Antibody Fv variants against Clostridium NifZ

The target is the nitrogen fixation protein NifZ from Clostridium: MKFNKNDRVKVIKDITNSYDDVLGETGTIKAISCTDNKNYVYFIDCDNNVGGWSNNQLNIKDGHGISCLEEEIELIK

The starting Fv, numbered sequentially along each chain, is: VH: QVQLVQSGAEVKKPGASVKVSCKGSGYISPNSIFHWVRQAPGQRLEWIGEIYYEFGFTRYNQKFKGRVTLTVDISASTAYMELSSLRSEDTAVYYCARKILLEHEFDIWGQGTLVTVSS VL: DVVMTQSPLSLPVTPGEPASISCRSSQSLLNENGKNYLNWYLQKPGQSPQLLIYGASNRASGVPDRFSGSGSGTDFTLKISRVEAEDVGVYYCMQTRHRPYTFGQGTKVEIK

The predicted pose of the binder on its target:
């Protein structure tokens, strides 16, 4: 698991076709899911609205949420 | 292996709300995404929205935003769709369908729920 | 919204003969990852849709090899090499490249 909850990240690849235009977007990791004990999916509250997920419980504003693989993101500062 | 069983047919008056359930049998992977699709008589299939099972993240077709609410109850292995302010044009068969995160296809569909809106 | 257009809308066939259904999208369904986000479903009479083809050309589990999909970008084709009586129903293409997800009008395949 390369990243932790509350890490600041930047989207560097769009392998999954989850969202139309997310390359270069920055945001904060809000949740982490493990799909088979080895693969992690990171749920990110993007700084901008990207037409993505919404979640009131995690305070993700409407359209700011995305899901990314480890290889799709990198830490920022 | 997983089957989706939806709640029974509903008859509603204009202005009412309807809540359709979609129960999964067996193990539901936490990375499941439940999609809702409807088919009005003689019309093409229409995508309503999606909900991420583990965390309840939602995304809606803008046509339905403000009238549709998707929820999950993990303890009951059930997804729900609530559609409010019903109109006659909302008469349709409503389907739930499952997609696994990072995949593209709906691999499992519920049997459909007929919702009839008549005055 | 991405408009999906199927042709023909009605396809009467003789059992044992081939069938071909076209699907065209108003925008490319080819992602930068090299994949086409186009699926084919069959809705048999009185049933919910069932998956036939995903990613334009991949046959879903349990689907007979007489079904094949091809195409890329904006133009896609579903072929049935030898139509059987159990193949009757309405065939839909569906795009999952862009939200909202959208479907074609359907192609009704029936035995003449």
């Amino acid at each position: 698991m390369k990243f932790n909850k509350n890490d600041r990240v930047k989207v560097i690849k769009d392998i999954t076709n989850s969202y139309d235009d997310v390359l270069g977007e920055t945001g904060t990791i809000k949740a982490i899911s493990c799909t088979d004990n080895k693969n992690y999916v990171y749920f990110i509250d993007c700084d901008n609205n990207v037409g993505g997920w919404s979640n009131n419980q995690l305070n993700i504003k409407d359209g700011h949420g995305i899901s990314c693989l480890e290889e799709e993101i990198e830490l920022i500062k | 292996q997983v089957q989706l069983v939806q709640s029974g047919a509903e008859v509603k008056k204009p202005g009412a709300s309807v809540k359709v359930s979609c129960k999964g049998s067996g193990y539901i992977s936490p990375n499941s995404i439940f999609h809702w699709v409807r088919q009005a008589p003689g019309q093409r299939l229409e995508w309503i929205g999606e909900i991420y099972y583990e965390f309840g993240f939602t995304r809606y077709n803008q046509k339905f935003k403000g009238r549709v609410t998707l929820t999950v109850d993990i303890s009951a292995s059930t997804a729900y769709m609530e559609l409010s302010s019903l109109r006659s044009e909302d008469t349709a068969v409503y389907y739930c369908a499952r997609k696994i995160l990072l995949e593209h296809e709906f691999d499992i569909w519920g049997q459909g729920t007929l919702v009839t809106v008549s005055s | 919204d991405v408009v999906m257009t199927q042709s023909p809308l009605s396809l009467p066939v003789t059992p044992g003969e081939p069938a071909s259904i076209s699907c065209r999208s108003s925008q490319s369904l080819l992602n930068e990852n090299g994949k086409n986000y186009l699926n084919w479903y069959l809705q048999k009479p009185g049933q919910s849709p069932q998956l036939l083809i995903y990613g334009a050309s991949n046959r879903a589990s349990g689907v007979p090899d007489r079904f094949s999909g091809s195409g890329s970008g904006t133009d896609f084709t579903l072929k049935i090499s030898r139509v059987e009586a159990e193949d009757v129903g309405v065939y839909y293409c569906m795009q999952t490249r862009h939200r909202p997800y959208t479907f074609g009008q359907g192609t009704k395949v029936e035995i003449k």

All structures and binding outcomes here are computed predictions, not measurements.

Round 1 makes the heavy-chain changes I33W, F55A and R59F, and the calculation strongly disfavors them. In the starting design, heavy-chain I33 rests against target W53, heavy-chain F55 covers target A31, I32 and F43, and heavy-chain R59 lies along target Y19, G52 and W53. The variant cannot be placed reliably, so no single change can be blamed. The starting design remains the baseline.

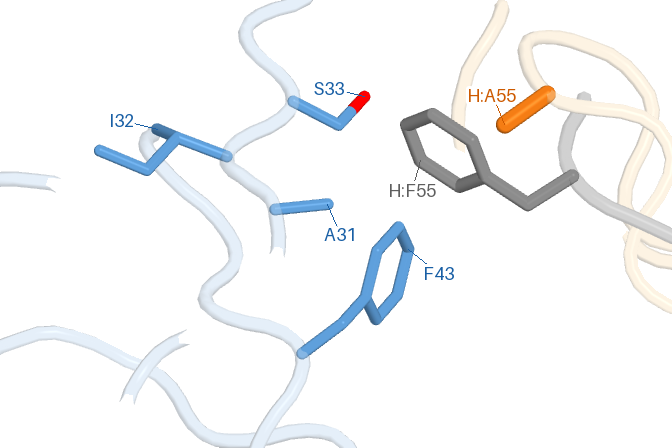
Heavy-chain F55A, with the old side chain in gray, the new one in orange, and target A31, I32, S33 and F43 in blue. Dashes in these pictures mark polar contacts in a single prediction; some don't hold up in repeat predictions, and the text doesn't count them.

Round 2 combines heavy-chain N31R and F55S with light-chain R97Q, and is also strongly disfavored. In the baseline, heavy-chain N31 touches target T35, while light-chain R97 hydrogen-bonds to target N17 and forms a salt bridge with target D20. Again no dependable pose emerges. Both rounds remove the heavy-chain F55 ring, which suggests that its hydrophobic packing matters, though neither isolates it.

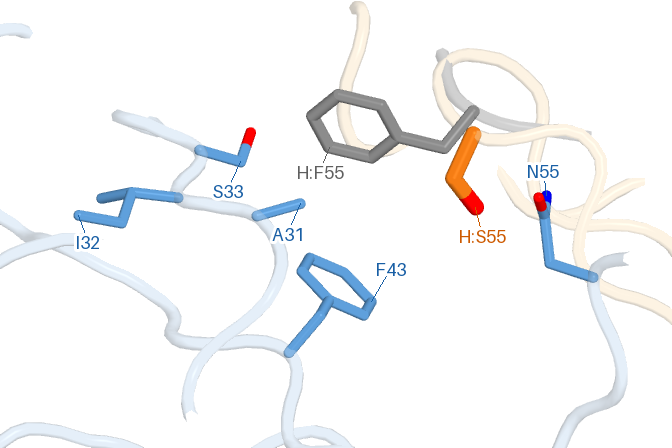
Heavy-chain F55S laid onto the baseline pose, near target A31, I32, F43 and N55.

Round 3 tries heavy-chain F57W alone, and the calculation disfavors it by a wide margin. This CDR-H2 phenylalanine nestles among target F43, W53, N55, L58 and I60. Tryptophan may be too bulky for that largely hydrophobic pocket, but its own contacts are too uncertain to read.

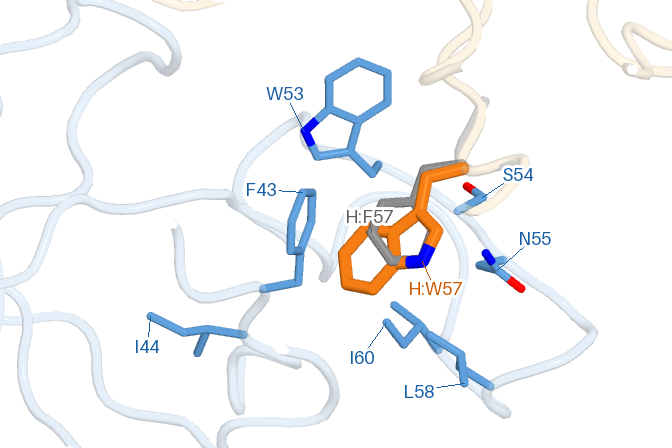
Heavy-chain F57W among target F43, W53, N55, L58 and I60.

Round 4 brings heavy-chain E54P together with light-chain N31R and Y37I, a set that is disfavored. Proline gives up the glutamate's hydrogen bond to target S33. In CDR-L1, arginine gains a salt bridge to target D14 but loses the hydrogen bond to target N17, and isoleucine only grazes N17 where tyrosine packs against it. The pose shifts and other hydrogen bonds to target I15, N17 and S33 disappear, probably outweighing the new charge pair.

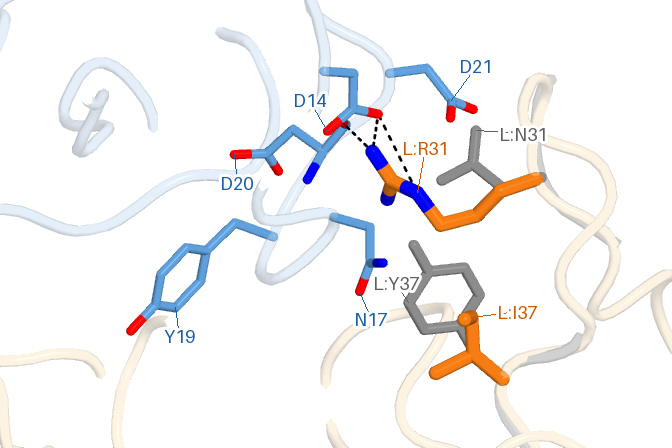
Light-chain N31R and Y37I near target D14, N17 and D20, with the old binder laid onto the new pose.

Round 5 makes heavy-chain T58L, which the calculation favors. Both residues at this CDR-H2 position form the same backbone-to-backbone hydrogen bond with target S54, and light-chain N31, T96 and R97 lose their hydrogen bonds to target N17. The contacts therefore do not explain the gain. The change is carried into the baseline.

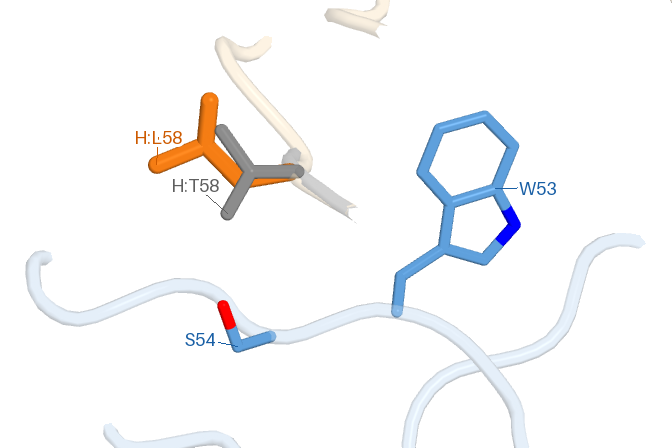
Heavy-chain T58L beside target W53 and S54.

Round 6 tests heavy-chain R59Y, and the calculation has no clear preference. Arginine hydrogen-bonds to the backbone of target G51 and lies against target G52, while tyrosine keeps only the G52 contact. That hydrogen bond seems to add little. The baseline keeps arginine.

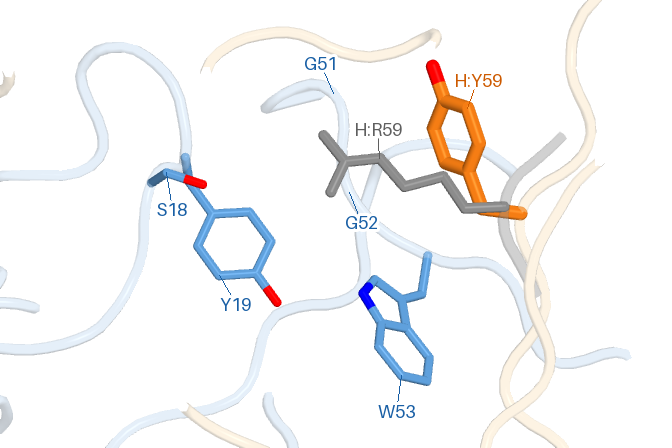
Heavy-chain R59Y near target Y19, G51, G52 and W53.

In round 7, heavy-chain F55M is disfavored. Phenylalanine spreads across target A31, I32, S33 and F43, but methionine reaches only A31, although the backbone hydrogen bond to target N55 survives. Elsewhere, light-chain R97 gains a salt bridge to target D20 and light-chain N31 leaves target N17. A flexible hydrophobic chain appears to be a poor substitute for a flat ring on this strand surface.

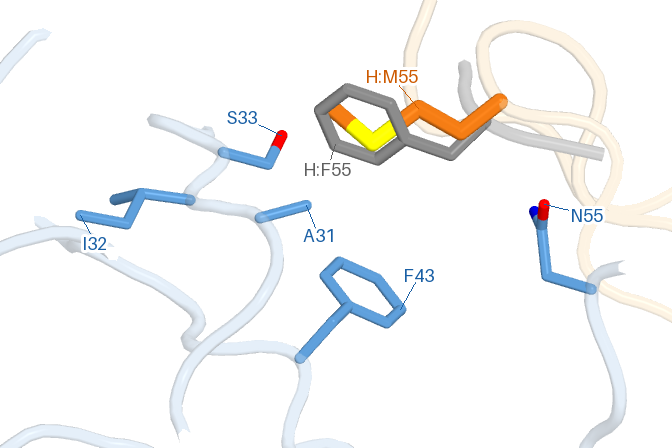
Heavy-chain F55M with target A31, I32, S33, F43 and N55.

Round 8 joins heavy-chain L101F to light-chain N31H and Y37T, and the combination is favored. In CDR-H3, leucine touches target V41 and F43, whereas phenylalanine spans target T16, V41 and S67. The light-chain histidine keeps contact with target N17 and adds D14. Threonine gives up the tyrosine's packing on target N17 and its bond to the target T16 backbone, and heavy-chain Y52 loses its hydrogen bond to target S33. The reach of the new rings may outweigh those losses, but the credit cannot be divided. All three changes enter the baseline.

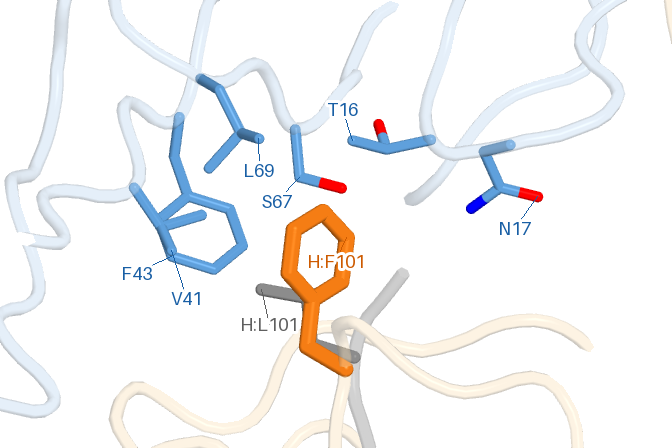
Heavy-chain L101F among target T16, V41, F43 and S67.

Round 9 applies the reversions heavy-chain L58T and F101L and light-chain T37Y, and the calculation disfavors the result. Threonine retains the backbone bond to target S54, and tyrosine returns to target N17. Leucine holds target V41 but loses T16 and S67. Hydrogen bonds to target S33 and N17 reappear without rescuing the variant, hinting that packing counts for more here.

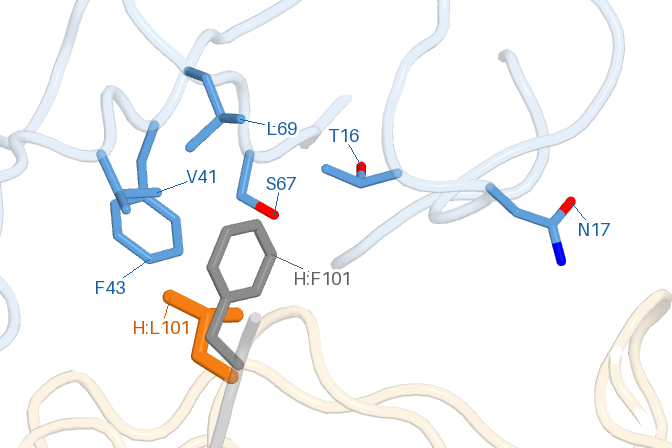
Heavy-chain F101L among target T16, V41, F43 and S67.

Round 10 makes heavy-chain F57L, which is disfavored. Leucine still meets target F43, W53 and N55 but no longer reaches target L58 or I60, so it probably underfills the pocket. Heavy-chain F55 picks up a contact with target L58, and light-chain E32 comes close to the similarly charged target D21.

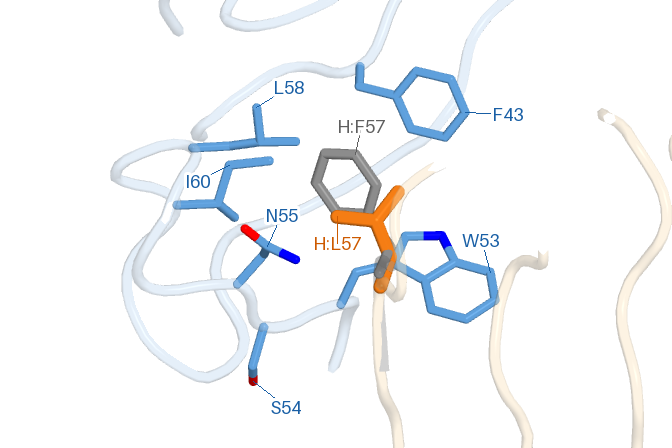
Heavy-chain F57L with target F43, W53, N55, L58 and I60.

Round 11 tries heavy-chain F57I, and the calculation strongly disfavors it. Isoleucine keeps the phenylalanine's partners except target I60, while heavy-chain F55 gains target L58 and the heavy-chain G56 backbone bonds to target N55. The contacts alone do not explain why it fares worse than leucine, though its beta-branched shape may fit poorly.

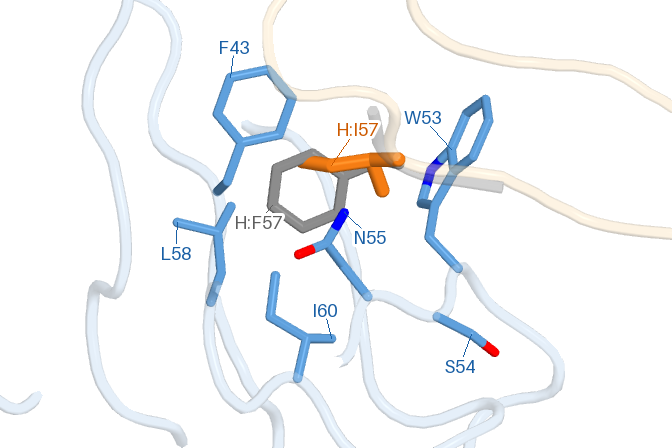
Heavy-chain F57I with target F43, W53, N55, L58 and I60.

Round 12 repeats heavy-chain R59Y on the current baseline, where it is neither favored nor disfavored. Arginine now contacts target Y19, G52 and W53, and tyrosine only G52. Light-chain R99 takes up target Y19 and bonds to the target G51 backbone, which may compensate, while light-chain E32 approaches target D21. The change is not kept.

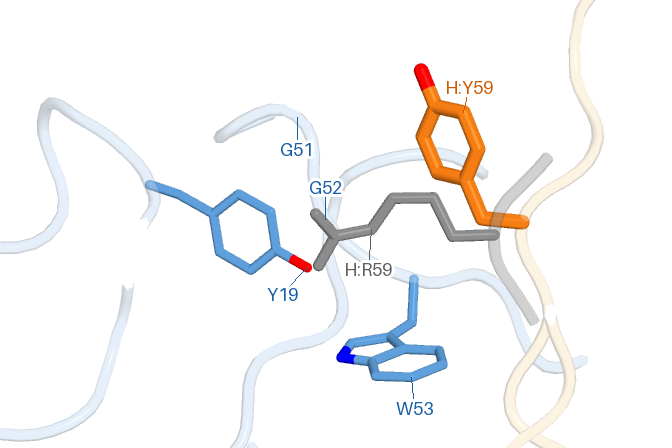
Heavy-chain R59Y beside target Y19, G51, G52 and W53.

In round 13, heavy-chain N31S comes out about level with the baseline. The CDR-H1 asparagine rests on target T35, which serine scarcely reaches, and light-chain R97 gains a hydrogen bond to the target Y19 backbone. The T35 contact appears to be minor. Asparagine stays.

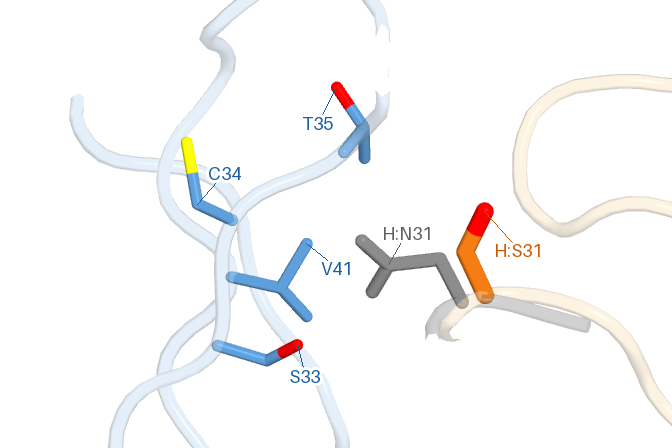
Heavy-chain N31S near target S33, C34, T35 and V41.

Round 14 tests heavy-chain R59W, and the calculation is again indifferent. Tryptophan loses target Y19, keeps target G52 and W53, and hydrogen-bonds to the backbone of target G51 and G52. Heavy-chain E50 also gains a hydrogen bond to target W53. This loop seems to accept several large side chains about equally, and the baseline is unchanged.

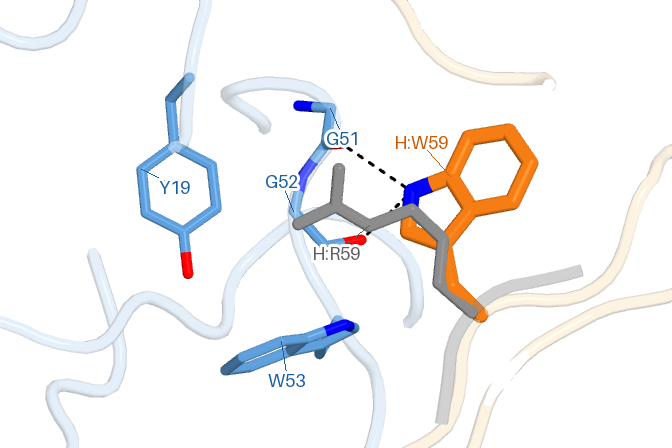
Heavy-chain R59W beside target Y19, G51, G52 and W53.

Round 15 combines heavy-chain Y52L and K99S with light-chain T37Y, and is heavily disfavored. Heavy-chain Y52 sits against target F43 and W53, while leucine retains only F43. Neither residue at heavy-chain position 99 makes lasting contact with the target. The light-chain tyrosine returns to target N17, as do CDR-L3 backbone hydrogen bonds. Heavy-chain F101 gains target F43, and heavy-chain R59 loses target G52. Reduced packing on target W53 is a plausible cause.

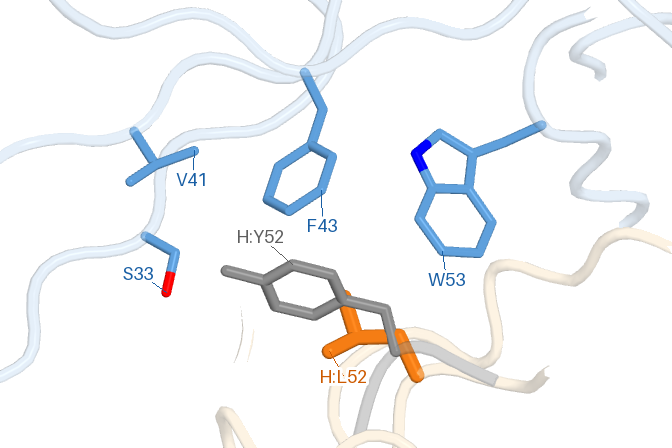
Heavy-chain Y52L with target S33, V41, F43 and W53.

Round 16 makes heavy-chain Y52L and L58T with light-chain T37Y, and the calculation strongly disfavors this set too. Leucine again loses target W53, the backbone bond to target S54 persists, and light-chain contacts with target N17 return. The smaller drop in round 9, which shares the other two changes, points toward heavy-chain Y52L, although that change is never tested alone.

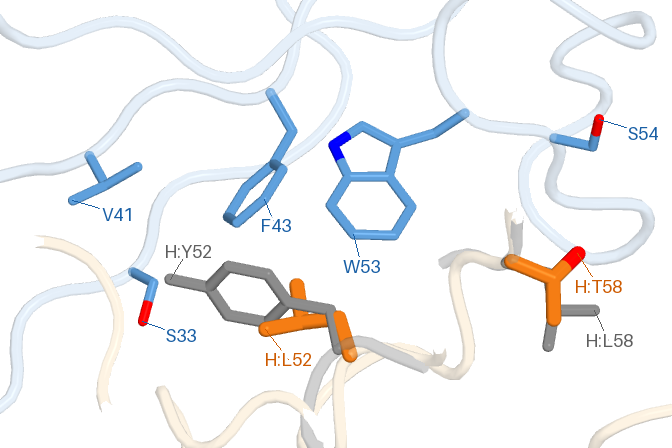
Heavy-chain Y52L and L58T with target F43, W53 and S54.

The best design overall is the round 8 baseline, carrying heavy-chain T58L and L101F and light-chain N31H and Y37T. The calculation strongly favors it over the start, and its interface is predicted with moderate confidence. Its sequence is: VH: QVQLVQSGAEVKKPGASVKVSCKGSGYISPNSIFHWVRQAPGQRLEWIGEIYYEFGFLRYNQKFKGRVTLTVDISASTAYMELSSLRSEDTAVYYCARKIFLEHEFDIWGQGTLVTVSS VL: DVVMTQSPLSLPVTPGEPASISCRSSQSLLHENGKNTLNWYLQKPGQSPQLLIYGASNRASGVPDRFSGSGSGTDFTLKISRVEAEDVGVYYCMQTRHRPYTFGQGTKVEIK

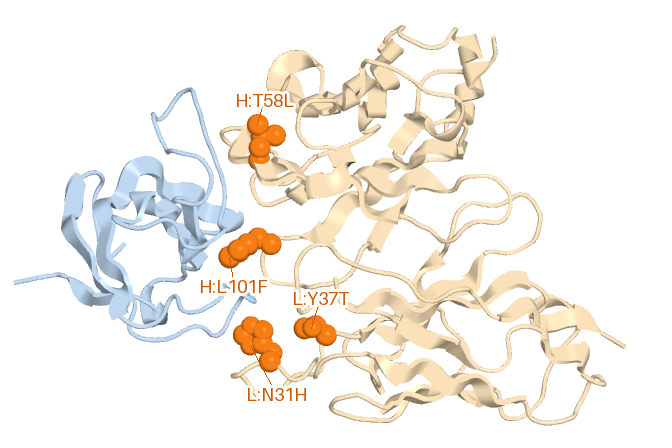
The whole final complex, with the target in pale blue, the binder in pale orange, and side chains that differ from the start as orange spheres.

Against NifZ, the predictions favor aromatic CDR-H2 side chains over the hydrophobic patch around target F43 and W53. Phenylalanine is preferred at heavy-chain 57, where tryptophan, leucine and isoleucine all fall short, and at heavy-chain 55, where methionine does. Tyrosine at heavy-chain 52 probably belongs to the same core. Leucine is favored over threonine at heavy-chain 58, whose backbone pairs with target S54.

Around target T16 and N17, the predictions favor heavy-chain F101 with light-chain H31 and T37, supported only as a set. There is more freedom at heavy-chain 59, which accepts arginine, tyrosine or tryptophan, and at heavy-chain 31, which accepts asparagine or serine. For predicted binding, the changes to avoid are those that remove or resize the core CDR-H2 rings, and extra hydrogen bonds to target N17 should not be expected to make up for lost packing.